# Mutating a minibinder against protocadherin gamma-A9

The target was a cadherin domain of human protocadherin gamma-A9.

Target sequence: SQIRYSVPEETEKGYIVGNISKDLALEPRELAERRVRIVSRGRTQLFSLNPRSGTLVTAGRIDREELCAQSPRCLVNFKVLVEDRVKLYGIEIEVTDINDSAPKF

Starting minibinder, 80 residues: GEITVKWSSDYLEYTDEDGNTYIFPALPPEEKNVFEYYNPKSGDFILVFWDKDEGKWTVILFKKNGNSFLIEPDELERLD

Folding the sequences together gives this model.
Amino acid sequence: SQIRYSVPEETEKGYIVGNISKDLALEPRELAERRVRIVSRGRTQLFSLNPRSGTLVTAGRIDREELCAQSPRCLVNFKVLVEDRVKLYGIEIEVTDINDSAPKF
Amino acid sequence: GEITVKWSSDYLEYTDEDGNTYIFPALPPEEKNVFEYYNPKSGDFILVFWDKDEGKWTVILFKKNGNSFLIEPDELERLD
């Protein structure tokens, strides 16, 4: 199954997206020994794992137009490798619209 | 460019999108369906393993600097 989080568009580096350690039920040893790694898709890594807290954080500024210019839904998918389990876990992050002033009809 | 990966028990051949080709000698296997390769020139490491949940071989590049990348090759071929 896939773990889902969200992050607002134009979010600056360092935004806490979610708690990977809690959501994957990581053992303290797995986290403390840095045996959990984000595996990026493509050439740019947008997120990082804080190895002490087990939280997923943004690794740079989130630019929705650059990522998803033509899509009505902006989804970023990547994997987390848990080395001791030899297993990749899917992570899906929705980049949400900040000033989402939806019309009232 | 086309990204290709060809691997065997002895080595892995990786061609990146720029057309550069790298040969990674295999490390001794320690686990079934897990293959490890090391490039002594770059210090980079490649893991190839069978992902039971997705029913496919998965290739991960570990850079010397600690960053990790999922390689999604246009061609993936087991040589043996």
């Amino acid at each position: 199954s896939q773990i889902r989080y969200s992050v607002p568009e134009e979010t600056e580096k360092g935004y806490i997206v979610g708690n990977i350690s809690k959501d994957l039920a990581l053992e303290p040893r797995e986290l403390a020994e840095r045996r959990v790694r984000i595996v990026s898709r493509g050439r740019t890594q947008l997120f990082s794992l804080n190895p002490r807290s087990g939280t997923l954080v943004t690794a740079g500024r989130i630019d929705r137009e650059e990522l998803c210019a033509q899509s009505p839904r902006c989804l970023v998918n990547f994997k987390v490798l848990v080395e001791d389990r030899v297993k990749l876990y899917g992570i899906e992050i929705e980049v949400t619209d900040i000033n989402d002033s939806a019309p009232k009809f | 460019g086309e990204i290709t990966v060809k691997w065997s028990s002895d080595y892995l051949e990786y061609t990146d999108e720029d057309g550069n080709t790298y040969i990674f000698p295999a490390l001794p296997p320690e686990e079934k369906n897990v293959f490890e390769y090391y490039n002594p020139k770059s210090g980079d490491f490649i893991l190839v393993f069978w992902d039971k949940d997705e029913g496919k071989w998965t290739v991960i590049l570990f850079k010397k600097n600690g960053n990790s990348f999922l390689i999604e090759p246009d061609e993936l071929e087991r040589l043996d």

The structures were computed rather than measured, and each mutation's effect was read from how a prediction model rated the interface.

## 1. S68L

Replacing serine with leucine in the binder's seventh strand gave a predicted gain, and S68L became the running best. The starting design could not be placed reliably on the target. In the variant, L68 lay against target R37 and V39, while its backbone hydrogen-bonded to the backbone of target S40. Leucine probably supplied a nonpolar anchor that serine was too small and polar to offer, helping the two strands pair.

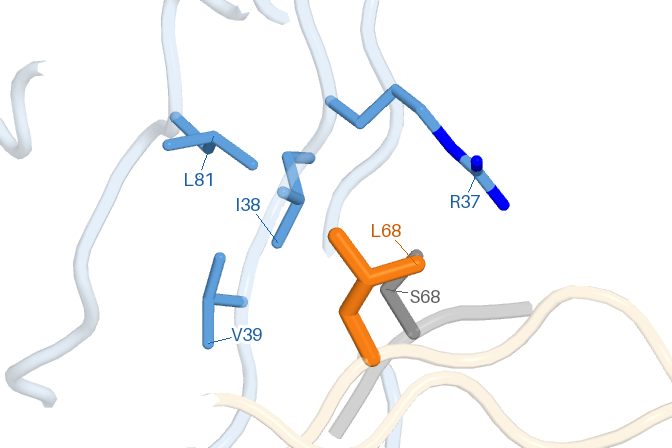
S68L beside target R37, I38, V39 and L81, with the old side chain in gray, the new one in orange and target residues in blue. Dashes in these pictures mark polar contacts in a single prediction; the text counts only contacts that most of the models share.

## 2. L68Y

Tyrosine at the same position brought a large predicted loss, so leucine stayed. Where L68 had rested on target R37 and V39, the tyrosine variant had no dependable binding arrangement at all. Its longer, rigid side chain may have been too bulky to let the neighboring backbones meet.

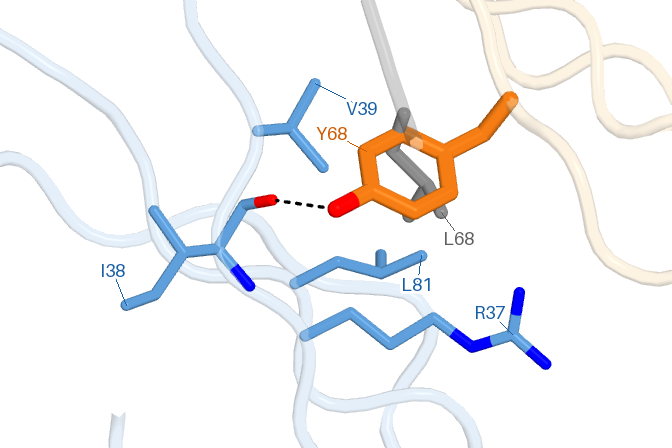
L68Y with target R37, I38, V39 and L81.

## 3. L68W

L68W also produced a large predicted loss and was dropped. Once again, the well-defined placement seen with leucine gave way to an uncertain one. Tryptophan has plenty of nonpolar surface, so hydrophobicity alone did not appear sufficient. Together, the two aromatic variants suggested limited room beside target R37 and V39.

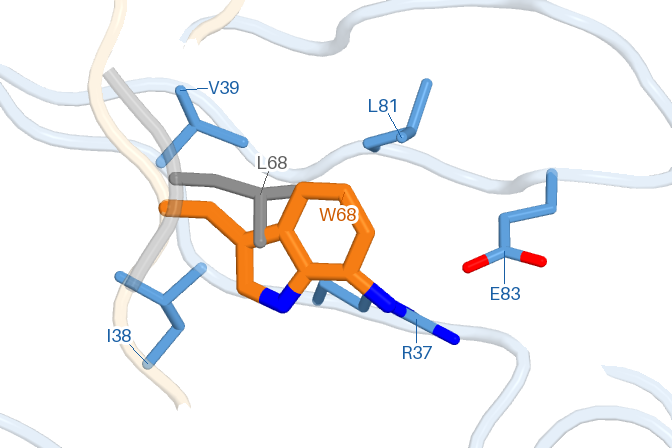
L68W with target R37, I38, V39, L81 and E83.

## 4. V5I

Changing valine to isoleucine in the binder's first strand left the prediction essentially unchanged, and V5 was retained. Neither residue made consistent contact with the target. The mutation added one carbon away from the interface, where it presumably had little to influence.

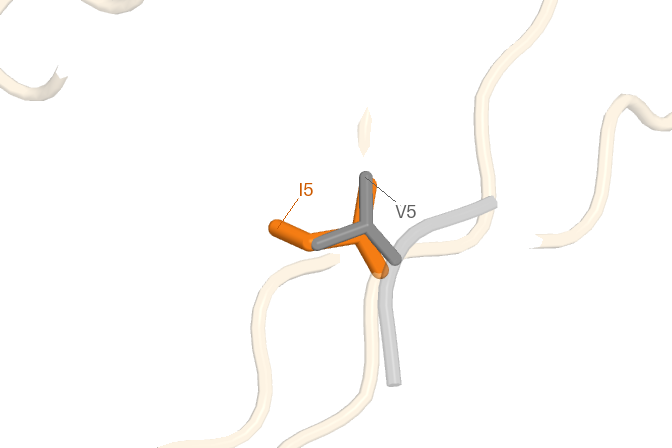
V5I, with no target residue near enough to be drawn.

## 5. E31R

A predicted gain followed from E31R, in a binder loop, and the mutation joined S68L in the running best. E31 had only grazed target V86, whereas R31 formed a hydrogen bond to the backbone of target D84.

This helical part of the target carries the acidic pair E83 and D84, an unwelcoming neighborhood for another carboxylate. The benefit could have come from the new hydrogen bond, the removal of a negative charge, or both.

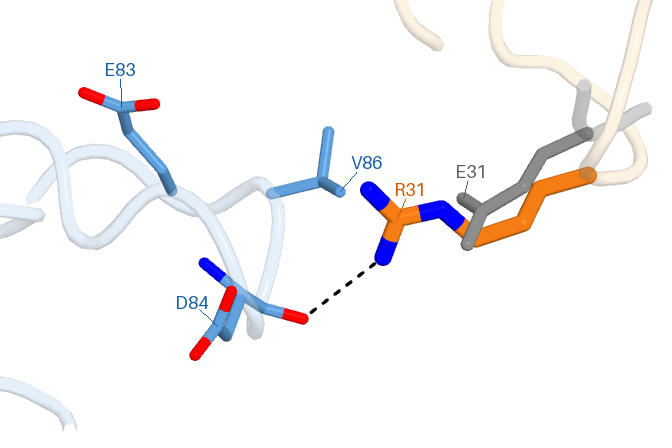
E31R with target E83, D84 and V86.

## 6. F69N

F69N, in the seventh strand, made no appreciable difference to the prediction and was not carried forward. The phenylalanine had leaned on target S40 and G42, while asparagine only brushed target V39 and S40. The ring's contacts apparently contributed little. Consecutive side chains point to opposite faces of a strand, which may explain why this position was more forgiving than its neighbor, 68.

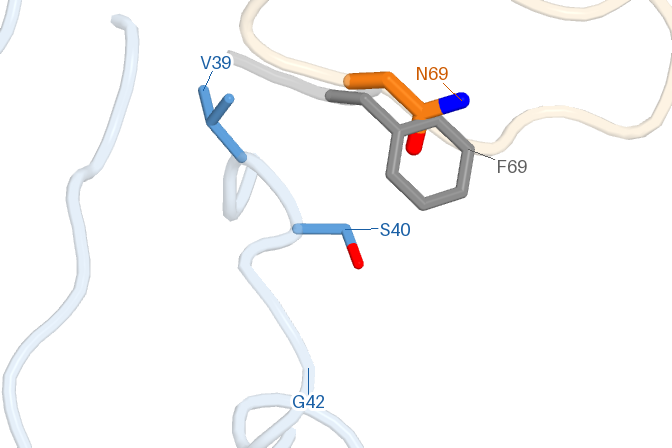
F69N with target V39, S40 and G42.

## 7. F49I

Putting isoleucine in place of F49, in the binder's fifth strand, led to a predicted loss, and the running best kept phenylalanine. Both side chains contacted target V86 and L88, but the surroundings shifted.

Binder D51 and E54 gained salt bridges to target K79, and binder T58 met target L88. Meanwhile, binder D53 lost its salt bridge to target K87, and binder I60 left target L81. The smaller, branched side chain may have seated the sheet less favorably, at a cost the new salt bridges did not repay.

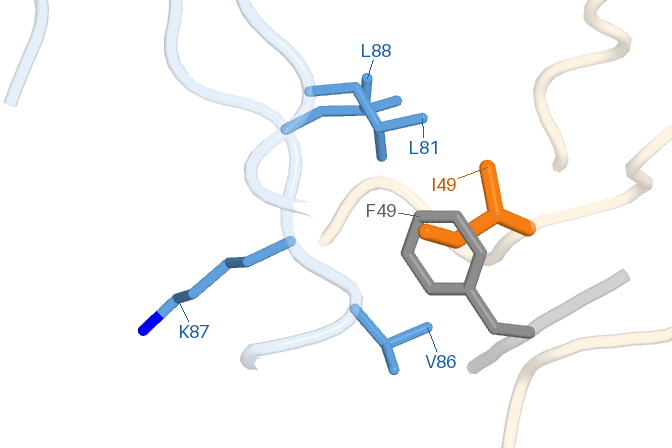
F49I with target L81, V86, K87 and L88.

## 8. F45R

F45R, also in the fifth strand, yielded a predicted gain, making the running best E31R/F45R/S68L. Phenylalanine had found no lasting partner on the target, but arginine formed a salt bridge with target E83. Elsewhere, binder L70 came into contact with target R41 and K79.

A long, positively charged side chain suits a position within reach of a glutamate. The additional contacts at L70 hinted that the bridge also helped settle the binder as a whole.

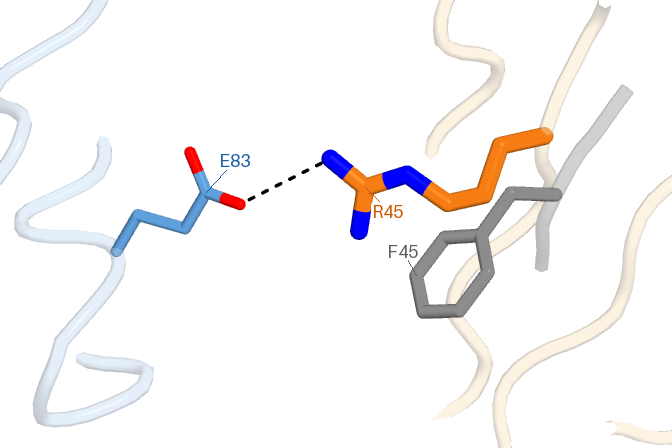
F45R with target E83.

## 9. G66E

Glutamate at position 66, in the seventh strand, caused a large predicted loss and was discarded. The backbone of G66 had hydrogen-bonded to target R37, a residue that E66 scarcely reached. Binder I60 lost contact with target V39 and L81, and binder L70 with target R41, although binder R31 picked up target V86.

Glycine fits tight spaces and permits backbone shapes that other residues resist. Either property might have been needed to keep this edge of the sheet against the target.

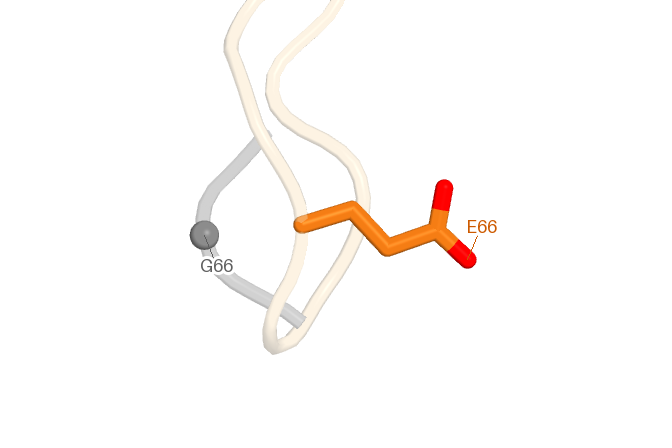
G66E, with the old binder laid onto the new pose and no target residue near enough to be drawn.

## 10. D53L

The prediction held roughly level with the loop mutation D53L, so aspartate remained. D53 had formed a salt bridge with target K87, and leucine made no persistent contact in its place. Salt bridges on exposed loops often contribute little because water competes for both charges, and that may have been true here.

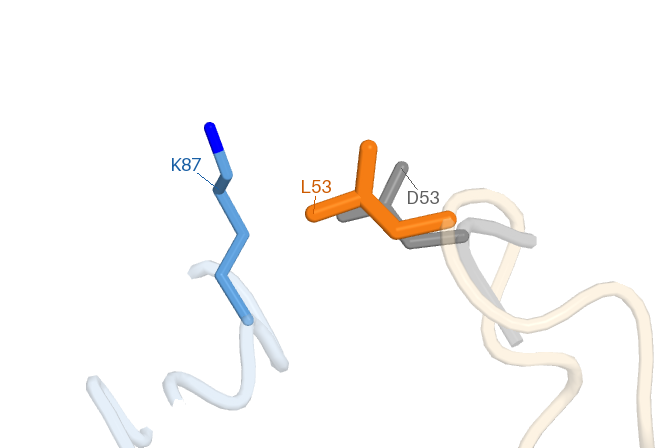
D53L with target K87.

## 11. R45T

Swapping R45 for threonine resulted in a predicted loss, and arginine was kept. The salt bridge to target E83 disappeared, with T45 finding no regular partner. Binder L70 also lost its packing against target R41 and K79, while binder R31 gained contact with target V86.

This largely reversed the contact changes seen with F45R. Neither a bulky aromatic nor a short polar residue matched arginine, which pointed to a need for its charge, its reach or both.

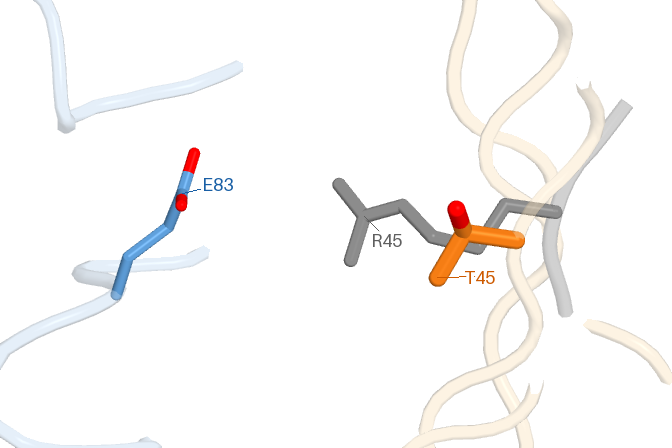
R45T with target E83.

## 12. L70E

L70E, in the seventh strand, came out as a predicted loss and was set aside. Leucine had contacted target R41 and K79 and shared a backbone hydrogen bond with target S40. Glutamate traded these interactions for a salt bridge to K79.

Binder K56 also ended up near the like charge of target K79, and binder I60 lost target V39 and L81, though binder F49 gained L81. The new charge pair seemed a poor exchange for strand pairing and nonpolar packing.

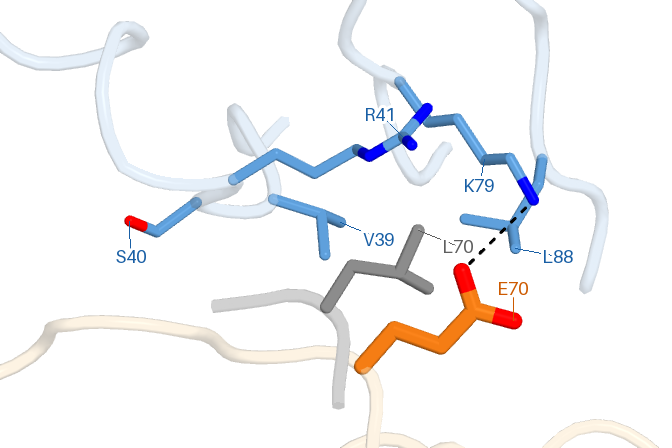
L70E with target V39, S40, R41, K79 and L88.

## 13. F49Y

Adding a hydroxyl through F49Y gave a predicted loss, leaving the running best as it was. Tyrosine kept the contact with target V86 but not the one with target L88, and binder I60 parted from target V39. A polar tip was probably awkward on this nonpolar patch. Alongside F49I, the result suggested that both the shape and the hydrophobicity of phenylalanine mattered.

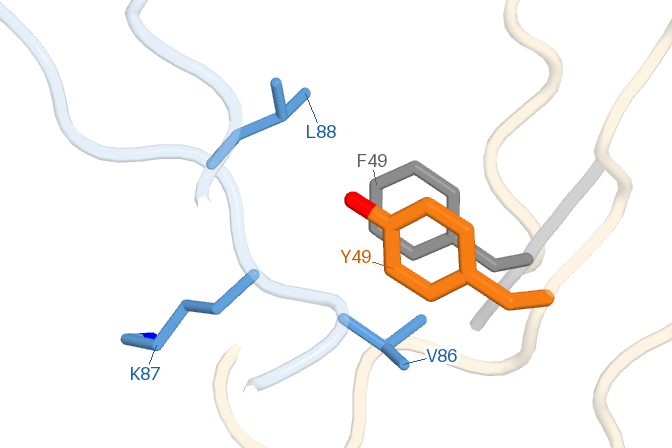
F49Y with target V86, K87 and L88.

## 14. V34M

In the binder's fourth strand, V34M registered a predicted loss and was not adopted. Valine had sat against target V86, whereas methionine made only glancing contact despite its greater length. Compact, beta-branched valine is well suited to strands and may have presented a steadier surface than flexible methionine could.

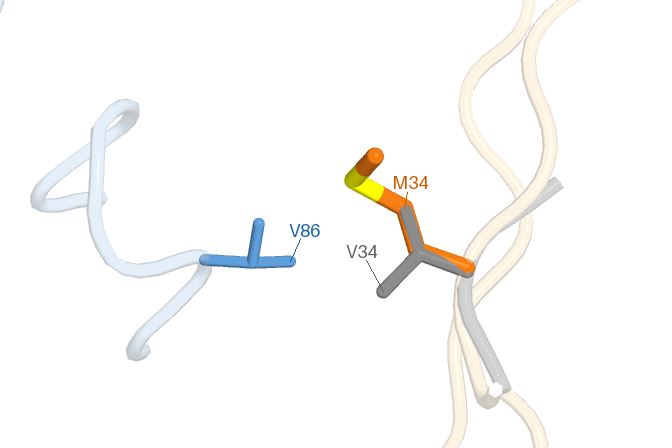
V34M with target V86.

## 15. L68M

Methionine at position 68 brought a large predicted loss, so leucine stayed again. M68 preserved the contacts with target R37 and V39 and the backbone pairing with target S40, and it also reached target L81. However, the backbone hydrogen bond that L68 made to target Q45 in the running best was gone, as was the packing of binder L70 against target R41 and K79.

These changes did not fully explain the size of the loss. With serine, tyrosine and tryptophan also faring worse, the site appeared to favor leucine's particular size and branching.

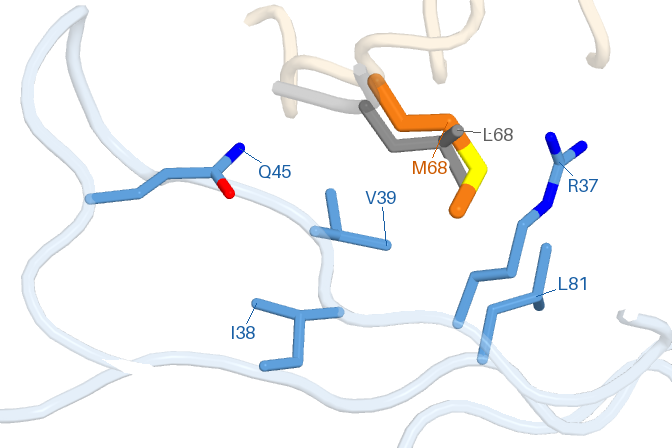
L68M with target R37, I38, V39, Q45 and L81.

## 16. R31Y

R31Y was close to neutral in the prediction, and arginine remained in place. Like arginine, tyrosine hydrogen-bonded to the backbone of target D84. A positive charge therefore seemed unnecessary here. Both residues can donate a hydrogen bond from a long side chain, and both lack the negative charge of the original glutamate.

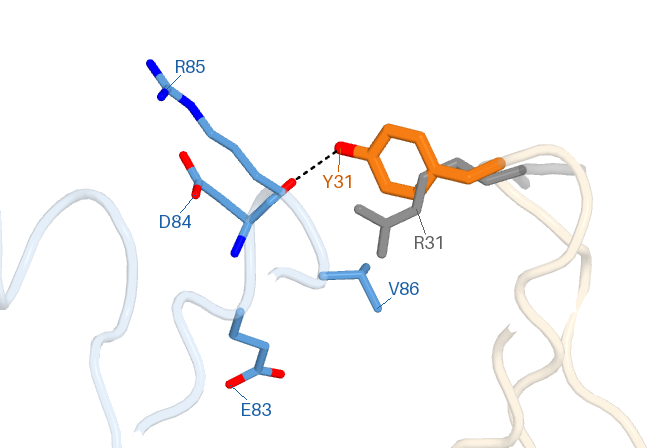
R31Y with target E83, D84, R85 and V86.

## The best design and what the target favors

The best design overall was E31R/F45R/S68L, which showed a large predicted gain over the start and a confidently modelled interface.

Final sequence: GEITVKWSSDYLEYTDEDGNTYIFPALPPERKNVFEYYNPKSGDRILVFWDKDEGKWTVILFKKNGNLFLIEPDELERLD

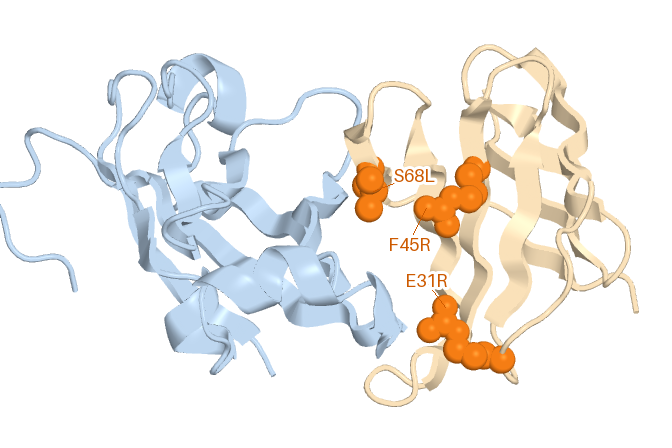
The whole final complex, with the target in pale blue, the binder in pale orange and the side chains of E31R/F45R/S68L as orange spheres.

The predictions favored a binder strand paired with the backbone of target S40 through positions 68 and 70. Leucine was preferred at both, lying against target R37 and V39 at 68 and against target R41 and K79 at 70. Glycine did far better than glutamate at binder position 66, where the backbone bonded to target R37.

Beside that strand, the modelled interface was largely nonpolar. Binder F49 covered target V86 and L88, with compact binder V34 also meeting V86. Binder I60 and F62 contacted target L81, although neither was mutated to test its role. Near the target's acidic helix, the predictions favored arginine at binder position 45 to pair with target E83, and a long hydrogen-bond donor, arginine or tyrosine, at binder position 31.

Binder positions 5, 53 and 69 tolerated the substitutions tried. The binder residues the predictions argued against were serine, methionine or a large aromatic at 68, glutamate at 31, 66 or 70, phenylalanine or threonine at 45, isoleucine or tyrosine at 49, and methionine at 34.